# A nanobody against a bacterial HNH nuclease domain

The most distinctive residue at this site is a leucine on one of the target's helices. In the starting design, side chains from the nanobody's framework, CDR1 and CDR3 all gather around it. The target is a bacterial HNH nuclease domain-containing protein, possibly just one domain of it.

Target sequence: MAHQVNRTLLNEPFDQLIVLYVWSKATIIPKHDQNEIRKDRCGAWIKFADYGNVNSEYGWEIDHEKPVAKGGTDDLKNLQPLHWRNNRGKGDNWPDWTCSYKSSK

Starting nanobody: QVQLVEYGGGSVQAGGYLRLSCVASGSLSDLPVVGWYRQAPGKERELVASILLSGLTYYADSVKGRFTISRDNAKNTVYLQMNSLKPEDTAVYYCAAYSSETANTRYWGQGTQVTVSS

Here is the predicted structure of the unmutated complex.
Amino acid sequence: MAHQVNRTLLNEPFDQLIVLYVWSKATIIPKHDQNEIRKDRCGAWIKFADYGNVNSEYGWEIDHEKPVAKGGTDDLKNLQPLHWRNNRGKGDNWPDWTCSYKSSK
Amino acid sequence: QVQLVEYGGGSVQAGGYLRLSCVASGSLSDLPVVGWYRQAPGKERELVASILLSGLTYYADSVKGRFTISRDNAKNTVYLQMNSLKPEDTAVYYCAAYSSETANTRYWGQGTQVTVSS
Repeated sequence: MAHQVNRTLLNEPFDQLIVLYVWSKATIIPKHDQNEIRKDRCGAWIKFADYGNVNSEYGWEIDHEKPVAKGGTDDLKNLQPLHWRNNRGKGDNWPDWTCSYKSSK
Repeated sequence: QVQLVEYGGGSVQAGGYLRLSCVASGSLSDLPVVGWYRQAPGKERELVASILLSGLTYYADSVKGRFTISRDNAKNTVYLQMNSLKPEDTAVYYCAAYSSETANTRYWGQGTQVTVSS
């Protein structure tokens, strides 16, 4: 049984409070509205409104740092914001993985 | 564990105001994210406002500029000040929070009714 990306341990959508909390972990971009746009740990720009949107240049997802496939859970410390391209590049790789995408800005 | 109790609901005319309180039985410092949801009859529950332990806030577009969320950690209370109320704001309002441990443990209050008359 494969865990789906951007889902809880039980393959349910994350509650919006959790989405906001995970968003707050993303890096603030100076002189930009921190409630609208930030960047993930790889330097990819993400927009809050584009959560879960893989058709957006700024789309992002909640990632389990330790993947569910490797025993990762929904502990808040295990949840991070990743641009959807970086989430795809990470896959189930952990603890060692490499960023796939960084915004040119 | 943590219990959340909402206060301050009631009936008010359109254009009026109410202040809701969400009192936690434990320390708010253990609740990194707290929010207010509402559910009108026949509609899905929606997040109205939330506040992080850091002070960062979020508001739904439908309430932005009219509602203000705040927290007083000394009183273990999160407030929702609701101004310029509209009949569309009529709903049961719920306080919800997540513990610092896991996204799987969400605490809910019992809800408080807000009714806004034309």

Every structure and binding outcome here is a computed prediction, and none has been measured in an experiment. Numbering runs sequentially along each chain, with no antibody scheme.

The leucine is target L17, which shares its helix with Q16, I18, L20, Y21 and S24. The site also includes the loop from T8 to D15, the loop holding Q34 and N35, and the stretch from D74 to K77. A script picks the edits, all in the binder. Each mutant is compared with the parent sequence, meaning the best design up to that point.

## CDR1 and its neighbours along the target helix

With V34I in CDR1, the mutant is predicted to match the parent sequence as a binder. The valine only grazes target L17, and isoleucine does the same. The extra carbon seems to find nothing new to touch, and the parent sequence stays.

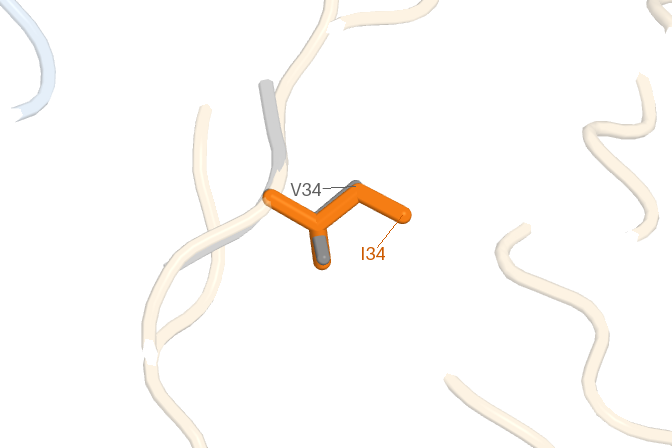
V34I, with no target residue near enough to draw; the close-ups show the old side chain in gray, the new one in orange and target residues in blue. Each close-up shows one of several predicted models, with close polar atoms joined by dashes; a bond that most other predictions lack is treated as absent in the text.

Edited by V33F in CDR1 and L56I in CDR2, the binder is expected to hold the target less strongly. V33 rests against target L17 and Y21, and phenylalanine keeps both while reaching I18 and L76. Meanwhile, binder L56 lies against target S24 and Q34, whereas isoleucine only skims Q34, N35 and R38. The ring may crowd its neighbours, or the looser CDR2 contact may be the cost. This mutant cannot separate the two, and neither edit is kept.

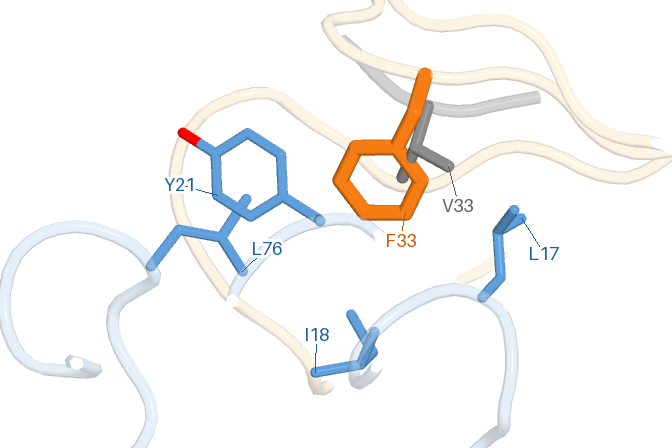
V33F beside target L17, I18, Y21 and L76.

Against the parent sequence, L56I combined with Y98H in CDR3 is predicted to leave binding about unchanged. I56 again makes only light contact. Histidine, another flat ring that can donate a hydrogen bond, preserves the tyrosine's bond to target D15 and its fit against D15, L17 and I18. Binder Y37 loses its hydrogen bond to D15, while binder R106 settles closer against that aspartate. Since L56I is tolerated here, V33F looks the likelier problem in the previous mutant, though neither is tested alone. The parent sequence is retained.

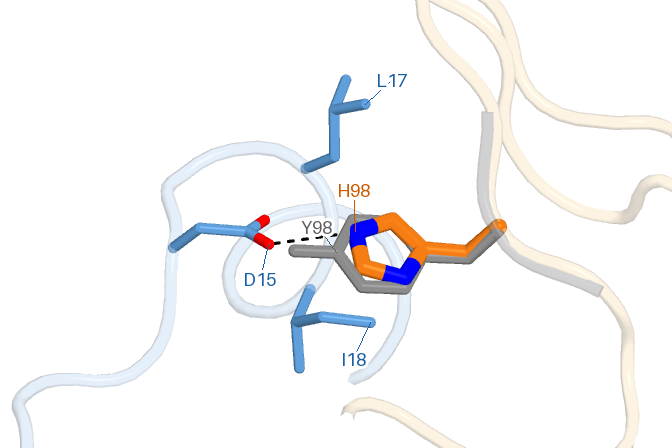
Y98H with target D15, L17 and I18.

## The CDR3 tip and the CDR2 side of the site

Predicted binding strength for T102I, in CDR3, seems level with the parent sequence. Threonine brushes target D74, D75 and L76, and isoleucine brushes only D75. Elsewhere, binder Y58 picks up target W23, and binder N104 forms a hydrogen bond to the D74 backbone. These shifts bring no clear benefit, so the edit is left behind.

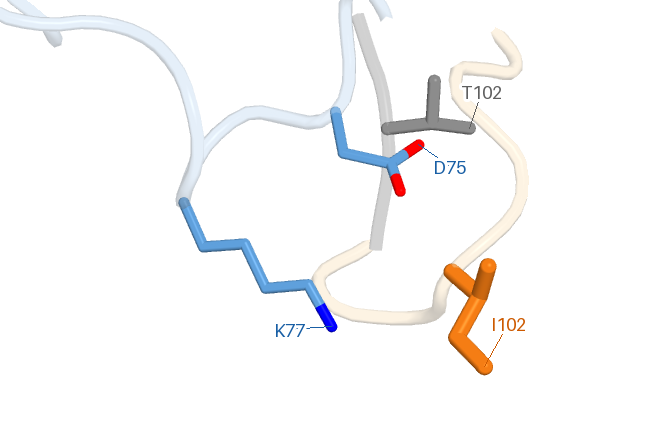
T102I near target D75 and K77, with the old binder laid onto the new pose.

If L52Y goes into CDR2, the parent sequence is predicted to remain the better binder. Both side chains sit against target L20 and Y21, so the contact partners do not explain the drop. Possibly a rigid ring with a polar tip fits this hydrophobic patch less comfortably than leucine. L52 stays.

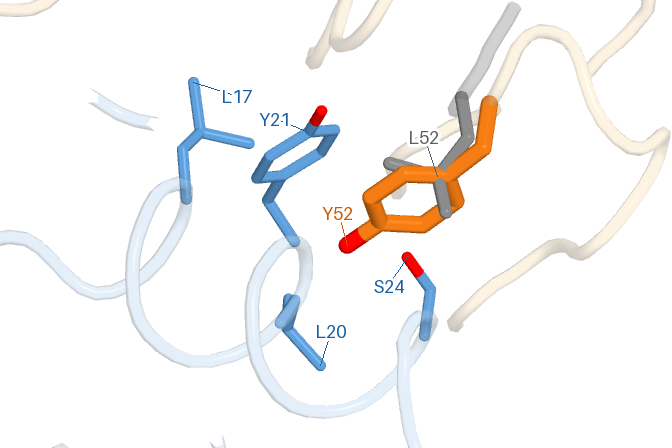
L52Y alongside target L17, L20, Y21 and S24.

With L56P in CDR2 and A97D in CDR3, the binder is modelled to bind less strongly. Proline gives up the leucine's contacts with target S24 and Q34 and forms no lasting replacement. A97 has no consistent contact with the target, while aspartate comes just within reach of L17. Proline restricts the backbone, and a charge beside a hydrophobic patch is costly to shield from water. Either could account for the loss, and both edits are dropped.

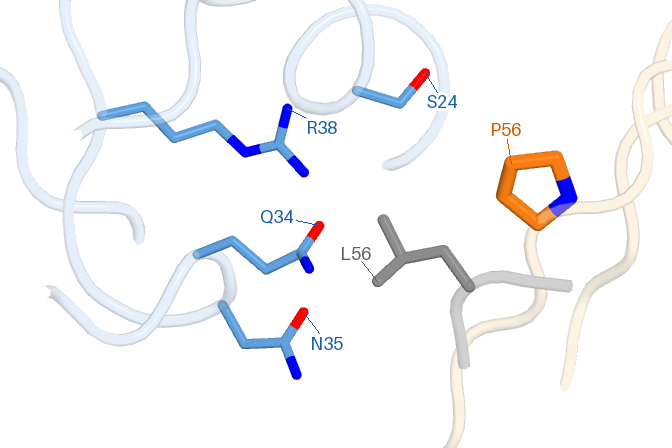
L56P with target S24, Q34, N35 and R38.

## The base of CDR3 and the surroundings of target L17

A96V, at the base of CDR3, is predicted to leave the binder essentially as good as the parent sequence. Alanine hardly reaches target L17, whereas valine makes full contact. Closer hydrophobic contact sounds useful, but L17 is already surrounded by binder V33, Y37, L47 and Y98, so there may be little left to gain. The edit is not carried forward.

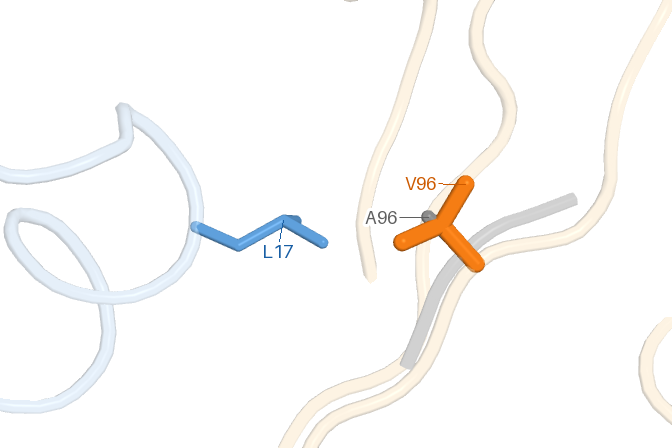
A96V next to target L17.

For T57K in CDR2, computed binding appears on a par with the parent sequence. Threonine and lysine both make only glancing contact with target N35. The new positive charge finds no acidic partner on the target, and the parent sequence stands.

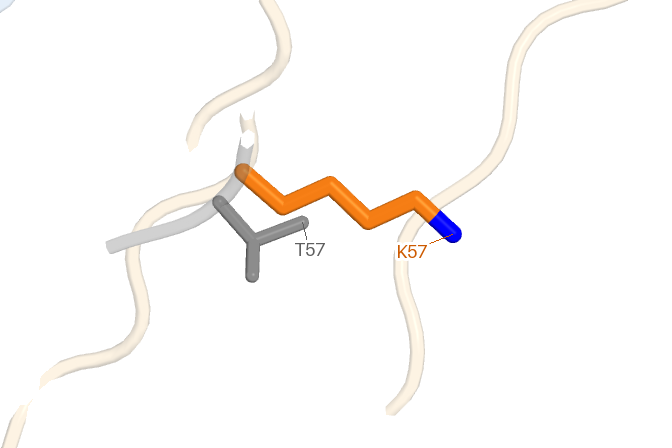
T57K, with no target residue close enough to be drawn.

If V33N in CDR1 and R106L in CDR3 go in together, the parent sequence is expected to outperform the mutant. Asparagine stays against target L17 and adds a hydrogen bond to its backbone, but loses the valine's contact with Y21. Leucine cannot reproduce the arginine's salt bridge to target D15 and has no stable contact with the target. Both losses are plausible causes, and the new hydrogen bond apparently does not make up for them. Neither edit is adopted.

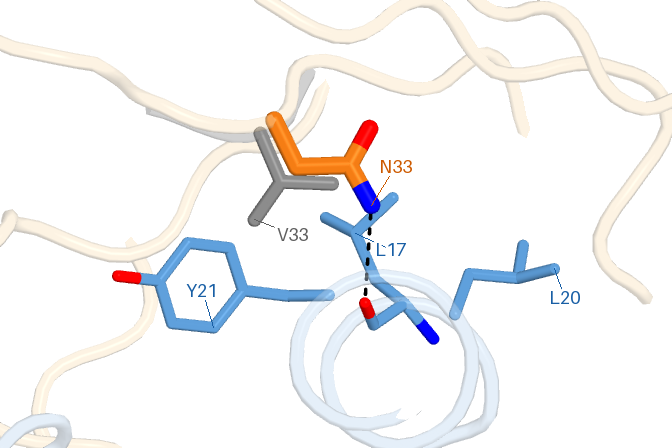
V33N beside target L17, L20 and Y21.

Edited by A96M, back at the base of CDR3, the binder is predicted to grip the target less strongly. Methionine presses against target L17 where alanine only grazes it. Valine makes that contact without penalty, so touching L17 is unlikely to be the trouble. More probably, the space takes a small side chain and is crowded by a long one. A96 remains.

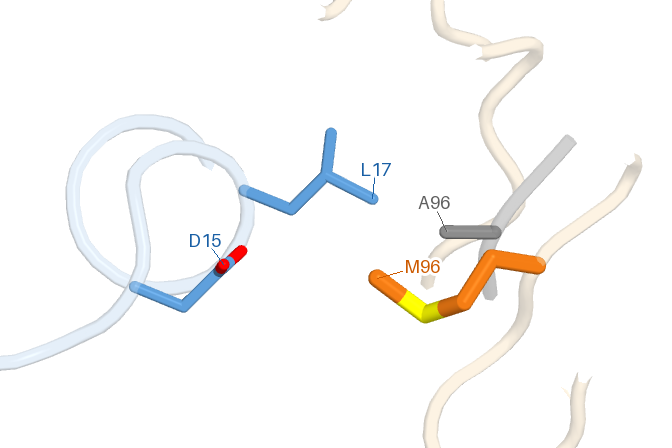
A96M with target D15 and L17.

## CDR3 against the target's D74 to K77 stretch

Against the parent sequence, S100W in CDR3 is predicted to make a better binder. Serine scarcely touches target L76. Tryptophan lies against Y21 and K77, and its backbone forms a hydrogen bond with that of L76. Binder P32 also gains contact with target L76, and binder A103 with target F14. A broad indole ring suits both an aromatic neighbour and the carbon chain of a lysine, and here it probably bridges two parts of the site that serine cannot span. This mutant becomes the parent sequence.

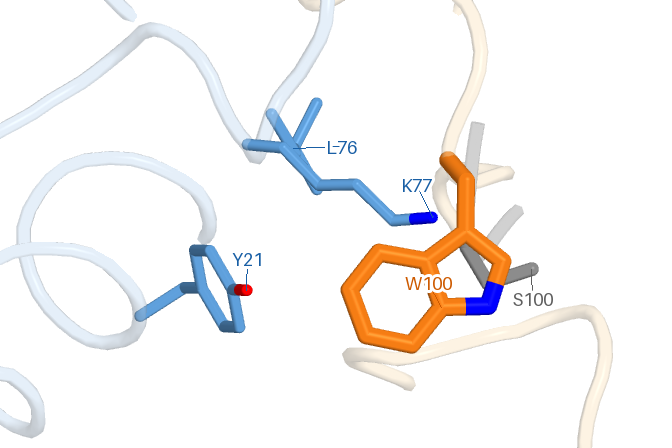
S100W among target Y21, L76 and K77.

Predicted binding strength for N104R, further along CDR3, comes out higher than for this new parent sequence. In the S100W background, asparagine hydrogen-bonds to target T8 and D74 and rests against T8 and L10. Arginine trades those hydrogen bonds for a salt bridge to D74 and stretches across T8, L9, L10 and D74. The gain likely reflects both halves of the side chain, with the long stem covering the leucines and the charged tip pairing with the aspartate. N104R joins S100W in the parent sequence.

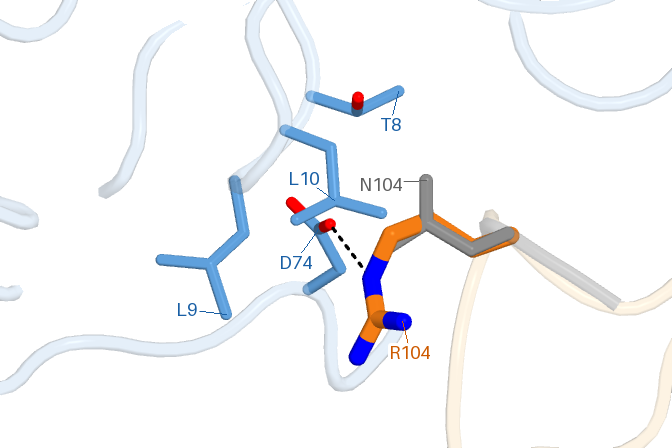
N104R with target T8, L9, L10 and D74.

## CDR2 at target L20, and CDR3 near the aspartates

If Y58N goes into CDR2, the mutant is predicted to roughly equal the parent sequence. Tyrosine contacts target L20, and the much smaller asparagine still manages to. The aromatic ring therefore seems dispensable, but removing it earns nothing, so Y58 stays.

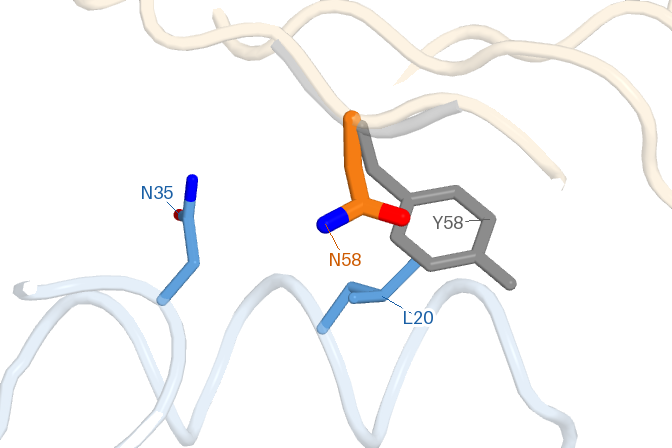
Y58N near target L20 and N35.

With Y58I in CDR2 and E101F in CDR3, the binder is expected to bind far less strongly. Isoleucine keeps the contact with target L20, and phenylalanine skims target D74 and D75 just as glutamate does. The contacts offer no explanation for so large a fall. The tolerance of Y58N casts some suspicion on E101F, but branched isoleucine could behave differently from asparagine, so the cause stays open. Both edits are discarded.

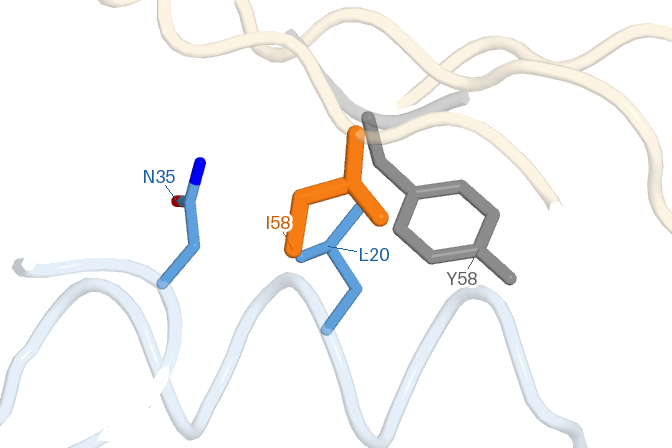
Y58I near target L20 and N35.

Compared with the parent sequence, T102S and R106K, both in CDR3, are predicted to improve the binder. Serine keeps the threonine's light touch on target D74, D75 and L76. Lysine preserves the salt bridge to target D15 and also nestles against that residue, while binder Y98 loses its hydrogen bond to it. A snugger charge pair may be the reason, but the gain belongs to the two edits together. Both enter the parent sequence.

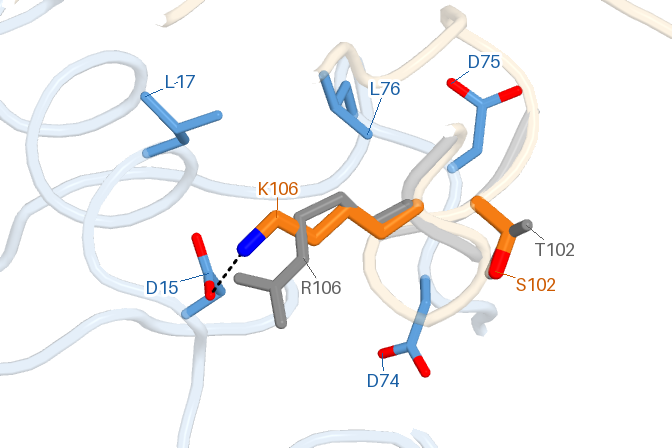
T102S and R106K with target D15, L17, D74, D75 and L76.

For Y98I with A103K, both in CDR3, predicted binding is far weaker than for the parent sequence. Isoleucine holds on to target L17 and I18 but lets go of D15. Alanine tucks against target F14 and I18 and shares a backbone hydrogen bond with D74, all of which lysine loses. The damage spreads: binder Y37 loses its hydrogen bond to target D15, W100 its contact with K77, and R104 its contact with L9. A long charged side chain in the alanine's niche could unseat the loop, although losing the ring at 98 may also matter. Neither edit is kept.

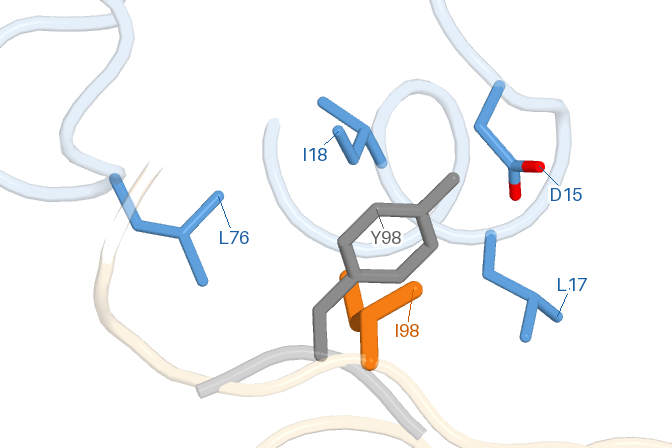
Y98I with target D15, L17, I18 and L76.

## What this target wants from a binder

The best design overall carries S100W, T102S, N104R and R106K, all in CDR3. It is predicted to bind far better than the starting nanobody, and its interface is modelled with confidence.

Final nanobody: QVQLVEYGGGSVQAGGYLRLSCVASGSLSDLPVVGWYRQAPGKERELVASILLSGLTYYADSVKGRFTISRDNAKNTVYLQMNSLKPEDTAVYYCAAYSWESARTKYWGQGTQVTVSS

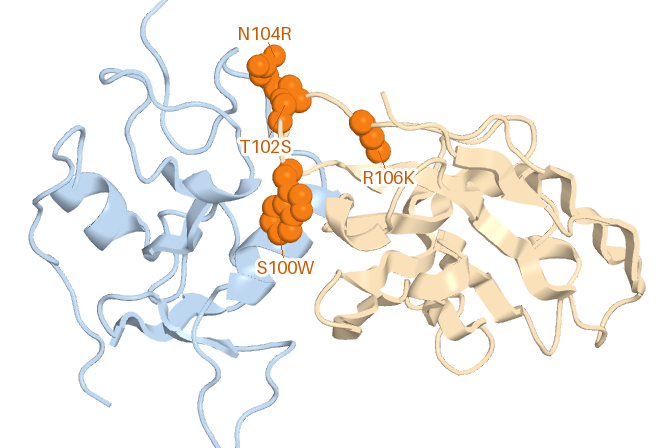
The final complex, with the target in pale blue, the binder in pale orange and the side chains that differ from the start as orange spheres.

The predictions favor a closely fitted hydrophobic cover over the target helix. Binder V33, Y37, L47 and Y98 surround target L17, binder P32, V33 and L52 meet Y21, and binder L56 and Y58 reach S24 and L20. None of the edits tried in CDR1 or CDR2 improves on this arrangement.

In CDR3, they favor a large aromatic at 100 to span target Y21 and K77, and a long cation at 104 to cover T8 to L10 and pair with D74. Target D15 is met by a hydrogen bond from binder Y37 and a positive charge at 106, where lysine does best when accompanied by serine at 102. A ring at 98 and a small residue at 103 look worth preserving, though that evidence comes from paired edits.

The clearest things to avoid are extra length at binder position 96 and tyrosine at 52. The paired edits also argue for caution with a bulky or polar residue at 33, proline at 56, aspartate at 97, a neutral residue at 106, and especially Y58I with E101F or Y98I with A103K. In these models, added size pays where it reaches a new part of the target, and brings no gain around the already covered L17.